Our starting design is a nanobody modelled against the strands and neighbouring loops of an acyl-CoA thioesterase from Alteromonadaceae.

Target sequence: MKRVALNYNIPFFDVDSYRVVWHGNYPKYLEMSRCALLNDIGCPYGVMEEHGFFFPIVDLQVKYVKPLVFEQKIIIESYLVEWKNRLKINYVIRDQQSGDICTKAKSTQFAVAMAERITQYEMPAFVVDAVNAWMKKDD

Starting nanobody: QVQLQESGGGLVQPGGSLRLSCAASGSTISMYELGWYRQPPGKQREWVATIVNPSYIRYADSVKGRFAISRDNAKNTVYLQMNDLKPEDTAVYYCNADYDFYESWGQGTQVTVSS

Modelled complex:
């Protein structure tokens, strides 16, 4: 199971007056890691758009295990779970020093053909091909 | 749901070695992130090591270079090789398996390092 990971230091503008990350910032962390994952695969959102598709998030689940705090050094990880019919991604946010899992999340995206505005039953072939090639690299 | 059972703990002199094993049952571990944690006497449980895949292995600073985590998916087992053991490594060692929104812990195995 290939994971993409980002290091991130929690800045002051992510936290509330109690120095705890406001829950509304979590989708941003997930998106940063998702973009890095898709880029590593060779299917960043720009490439998806060039092929005539966009991929809206249709389900997002976040489990807050431990709060994140100001100046905490974290690792934001993502990995693919499904790419045949839907694009399903799992996420882990962990404390860099302690190794503790602080957050678990998962997202689901559909492919939508931009011109027709029609949801696709299956992921477009260019996505599946890119993922298959990416899975074979370095493994 | 995966179930975990640790073994290989014991009494060892400083500078010695032990290999801990954690056997999994009830499900395969191939999709799981696997880890070792320890609880020293009178202290909170602390992280020791994590393995996701051969390219993703992390260690706590206190054990880097001395401990090695590994997994054998065919045997449904995770290992912790502990070398150059020190008295501060004395603890109950716990195996952990984590995937999706689920987490499982073993019962623990005692490691005592004393002269």

However plausible they look, all the structures and binding effects here are computed, not measured. Numbering runs sequentially along each chain, without an antibody scheme.

Let's see how the nanobody sits. In CDR1, E33 forms salt bridges with the target's R3 and R94. In CDR2, V52 and Y56 also lean on that R3. CDR3 reaches a lysine-rich patch, where D98 and D100 pair with target K104 and K106, and F101 lies alongside.

## Variant 1

We begin with Y56R+Y99F, which ranks worse than the starting design. Binder Y56 hydrogen-bonds to target E77, while Y99 rests on target Y79. Arginine might be repelled by the target's nearby R3, but the variant has no reliable pose to check.

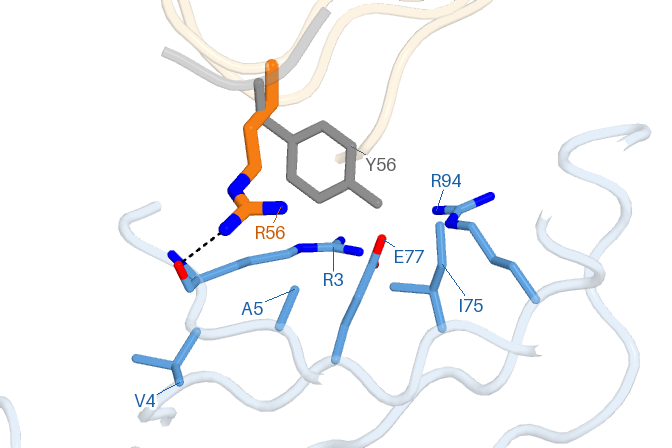
Y56R near target R3 and E77, with the old side chain gray, the new one orange and target residues blue. Dashes in these pictures mark polar contacts in a single prediction; the text goes by what most predictions agree on, which may be fewer bonds.

## Variant 2

Y56F+R58K ranks far worse than the start. Phenylalanine lacks the hydroxyl for bonding to target E77, and lysine may not reproduce R58's hydrogen bond to the backbone of target Q96. With the placement uncertain, either could matter.

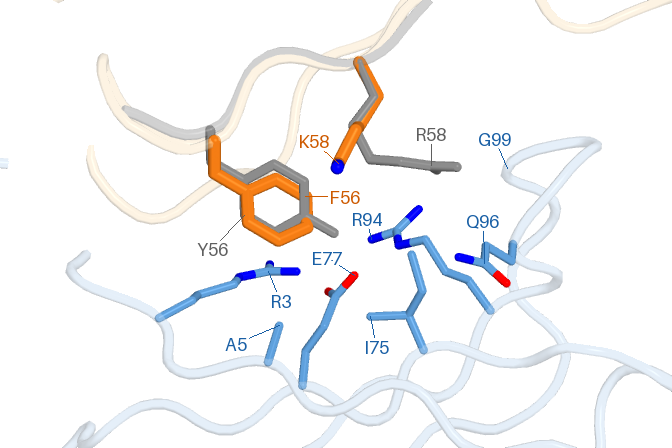
Y56F+R58K beside target E77, R94 and Q96.

## Variant 3

R58F+Y99L also underperforms heavily in silico. Phenylalanine cannot make arginine's hydrogen bond, and leucine removes the aromatic ring lying against target Y79. We cannot tell where the new side chains settle.

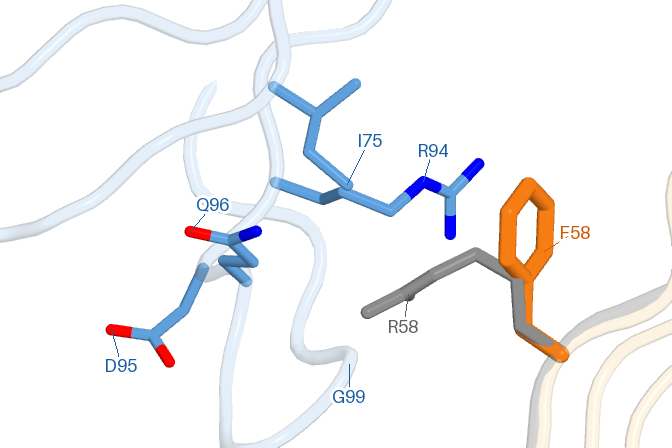
R58F laid onto the earlier pose, near target I75, R94 and Q96.

## Variant 4

With E33Y+N53R, the ranking is again far worse. Binder E33 gives up its charge, and N53, which hydrogen-bonds to the backbone of target M1, becomes long and positive. No dependable pose emerges, though crowding around the target's arginines is a reasonable guess.

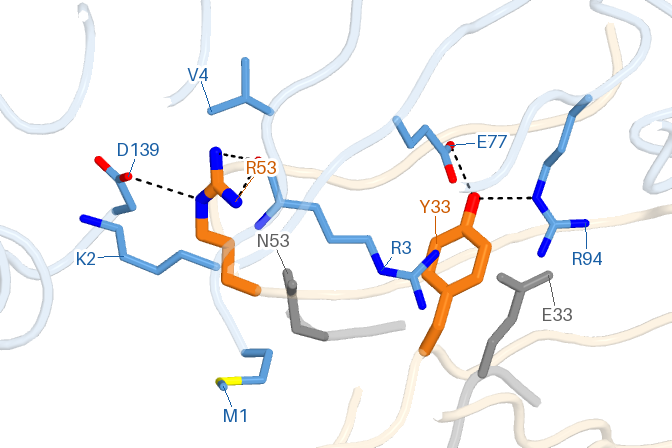
E33Y+N53R among target M1, R3 and R94.

## Variant 5

Next, V52D+D98Q ranks much worse than the start. A charge replaces the valine's hydrophobic contact with target R3, and neutral glutamine cannot keep the salt bridge to target K104. Either might explain why the complex becomes uncertain.

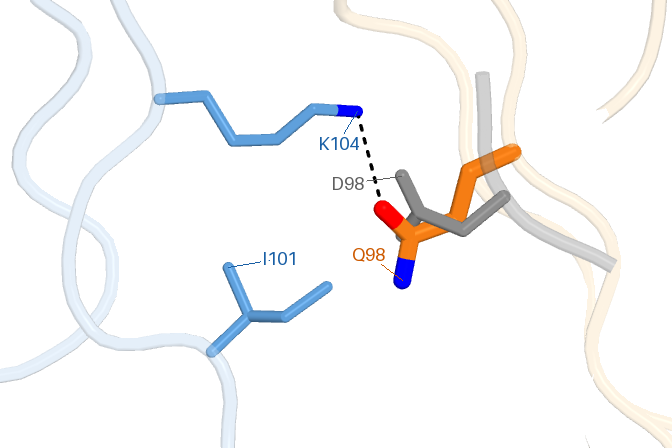
D98Q next to target I101 and K104.

## Variant 6

Y56Q+Y99V+F101Y+Y102Q underperforms by a wide margin in silico. The rings resting on target R3 and Y79 disappear, and the ring among the lysines gains a hydroxyl. Binder Y102 only grazes target K104 to begin with. Lost aromatic packing is a possible cause, but there is no trustworthy pose.

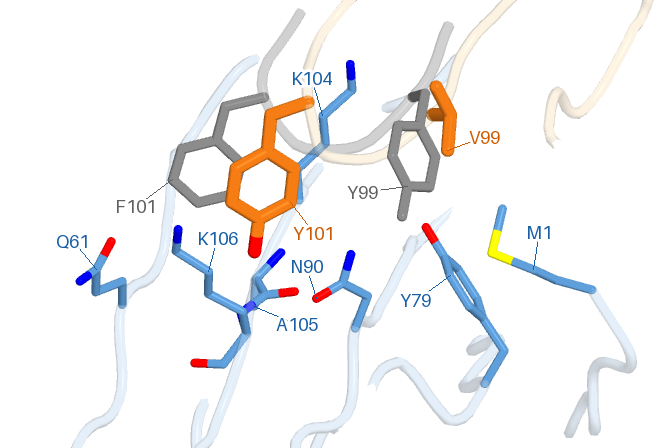
F101Y+Y99V with target Y79, K104 and K106.

## Variant 7

R58I+F101W ranks better than the start and becomes our working design. Binder R58 sits close to target R94, positive against positive. Isoleucine gives up the hydrogen bond to target Q96 and packs against that arginine instead, plausibly relieving repulsion.

Meanwhile, W101 loses touch with target Q61 but still covers K63, K104, A105 and K106, where a broad ring suits the lysines' long carbon chains. Binder D100 also gains a backbone hydrogen bond to target K104. The mutations arrive together, so we cannot credit either alone.

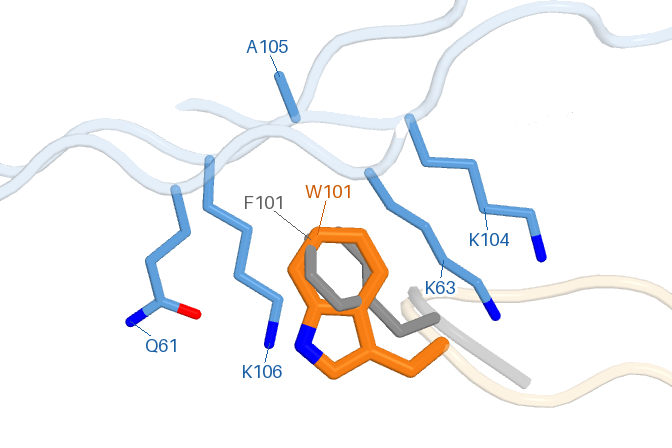
F101W against target Q61, K63, K104, A105 and K106.

## Variant 8

Adding E33W+Y102D gives a variant that ranks far worse than this working design. Tryptophan forfeits the salt bridges to target R3 and R94 and may be too bulky there. Binder position 102 has little contact to lose, and the new arrangement is unresolved.

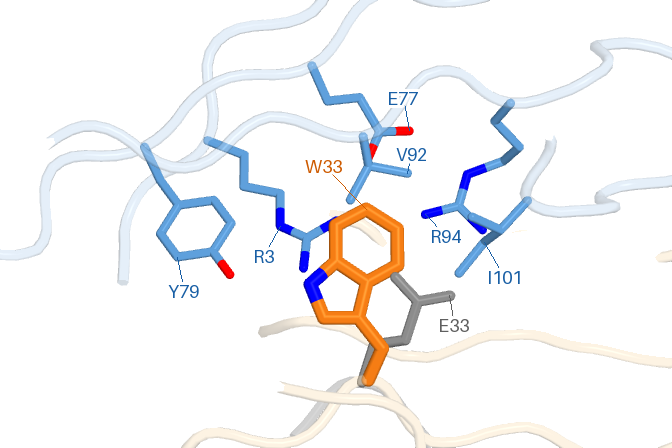
E33W laid onto the earlier pose, among target R3, E77 and R94.

## Variant 9

E33M+D98L underperforms sharply in silico. Acids paired with target R3, R94 and K104 both turn hydrophobic. That probably leaves a positive surface poorly compensated, although the nanobody cannot be placed with confidence.

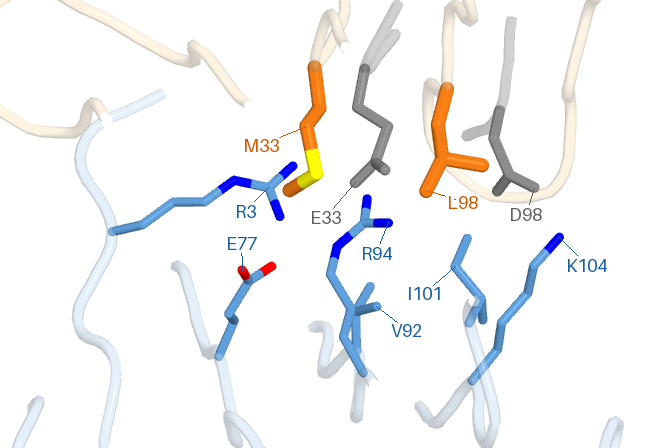
E33M+D98L near target R3, R94 and K104.

## Variant 10

N53M+Y56F ranks far worse than the working design too. Both side chains lose their hydrogen-bonding groups, which face target M1 and E77, and no convincing pose remains. Y56F has now fared poorly twice, though never on its own.

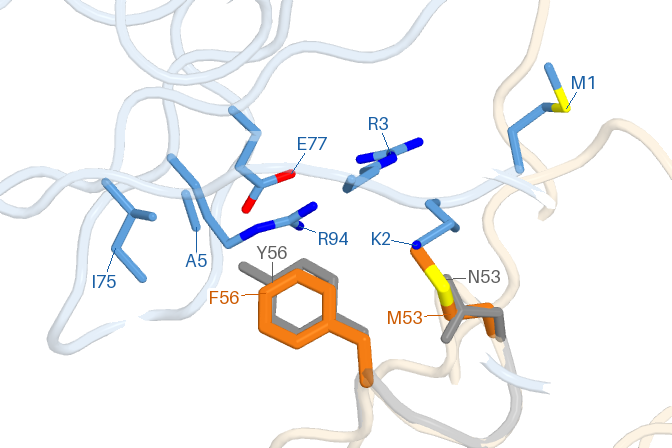
N53M+Y56F laid onto the earlier pose, beside target M1, R3 and E77.

## Variant 11

For I58W+W101Q, the ranking is much worse. A bulky ring replaces the isoleucine against target R94, while the lysine patch loses its aromatic cover. Lacking a clear pose, we can only suspect crowding at one site or lost packing at the other.

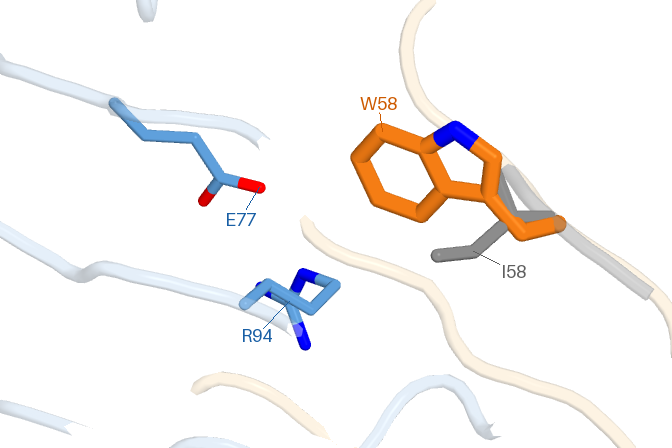
I58W laid onto the earlier pose, by target E77 and R94.

## Variant 12

E33A+Y56T greatly outperforms the working design in silico, and we carry both mutations forward. Alanine surrenders E33's salt bridges and simply touches target R3, but it also removes a negative charge from beside target E77. Threonine trades tyrosine's contacts for packing on target A5 and I75.

The whole nanobody shifts. Its M31 gains a backbone hydrogen bond to target R3, and its W47 and T50 meet target Q97 and R94. In exchange, N53 loses its hydrogen bond to target M1, and I58 leaves target R94.

Notice binder D98, which abandons target K104 and takes over the salt bridges to R3 and R94. Perhaps the smaller side chains together allow a better seating.

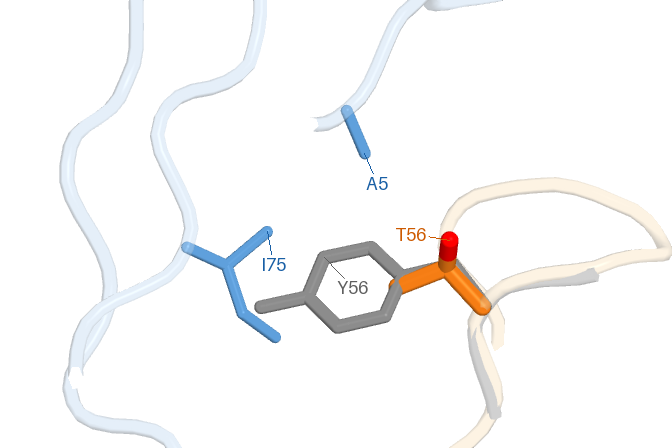
Y56T near target A5 and I75, with the old binder laid onto the new pose.

## Variant 13

D98P+W101F ranks far worse than the new working design. Proline, with neither a charge nor a backbone NH, loses D98's salt bridges and backbone hydrogen bond, and scarcely reaches target R3. Phenylalanine still meets target K104 and K106, but lacks tryptophan's contacts with Q61, K63 and A105 and its hydrogen bonds to that strand. Both losses could contribute.

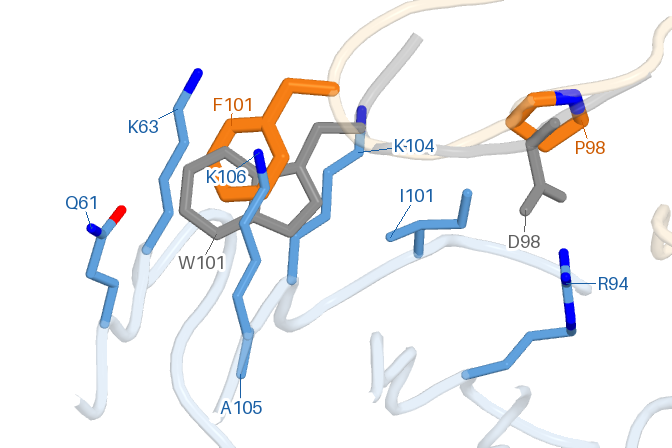
D98P+W101F with target K63, R94, K104 and K106.

## Variant 14

L34M+V52I+S55R+Y102G outperforms the working design in silico and replaces it. The larger I52 keeps valine's contacts with target R3 and E77 and extends to I75. R55 rests against target M1, whereas serine has no stable partner.

Binder M31 moves off target M1 and picks up K2, W134 and M135, while the framework-side contacts of W47 with target Q97 and of T50 with target R94 disappear. The added packing may explain the gain. Binder positions 34 and 102 have no lasting target contact before or after, so their role is unexplained.

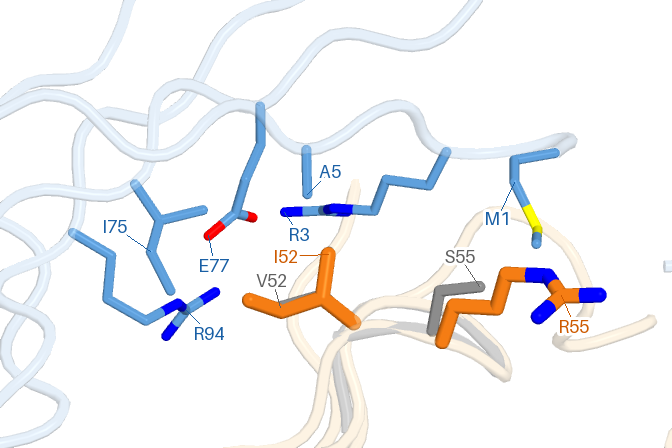
V52I+S55R beside target M1, R3, I75 and E77.

## Variant 15

T56E+D100L ranks far worse than the working design. Glutamate brings a charge to the hydrophobic spot at target A5 and I75. Leucine cannot keep D100's salt bridge to target K106 or its hydrogen bond to target N90. Both look like mismatches, though the new contacts cannot be reliably modelled.

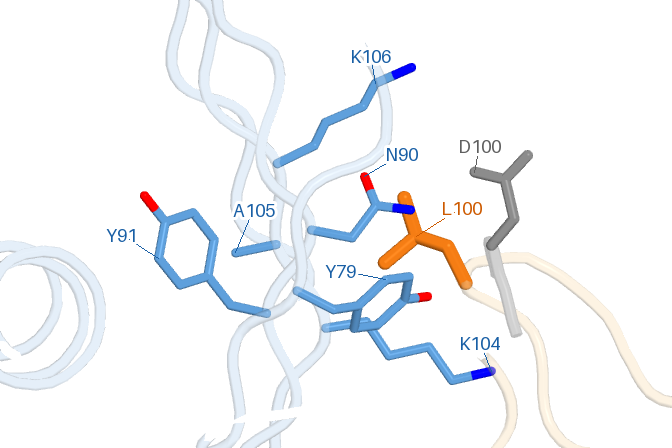
D100L near target Y79, N90 and K106.

## What this target wants

The best design overall is variant 14, which ranks far better than the start and has a confidently predicted interface. It carries E33A+L34M+V52I+S55R+Y56T+R58I+F101W+Y102G.

Final nanobody: QVQLQESGGGLVQPGGSLRLSCAASGSTISMYAMGWYRQPPGKQREWVATIINPRTIIYADSVKGRFAISRDNAKNTVYLQMNDLKPEDTAVYYCNADYDWGESWGQGTQVTVSS

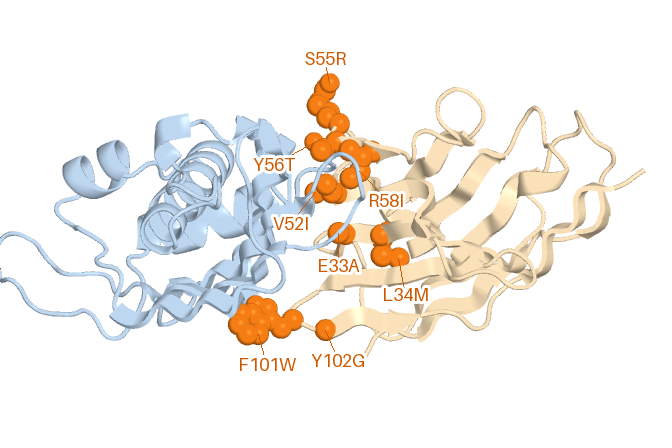
The whole final complex, with the target pale blue, the binder pale orange and side chains that differ from the start as orange spheres.

Every variant combines mutations, so the preferences at single positions remain inferences. In CDR3, the predictions favor acids at 98 and 100, facing target R3 and K106, with tyrosine at 99 against target Y79 and tryptophan at 101 across the lysine patch.

In CDR1 and CDR2, they favor snug packing: methionine at 31, a small alanine at 33 beside target R3, and branched, uncharged I52, T56 and I58 around target I75. Binder residues 53 to 55 rest against target M1.

The predictions argue against bulk at binder position 33, long or charged side chains at 56, and positive or aromatic ones at 58. They also argue against stripping CDR3 of its acids or shrinking the aromatic rings at 99 and 101.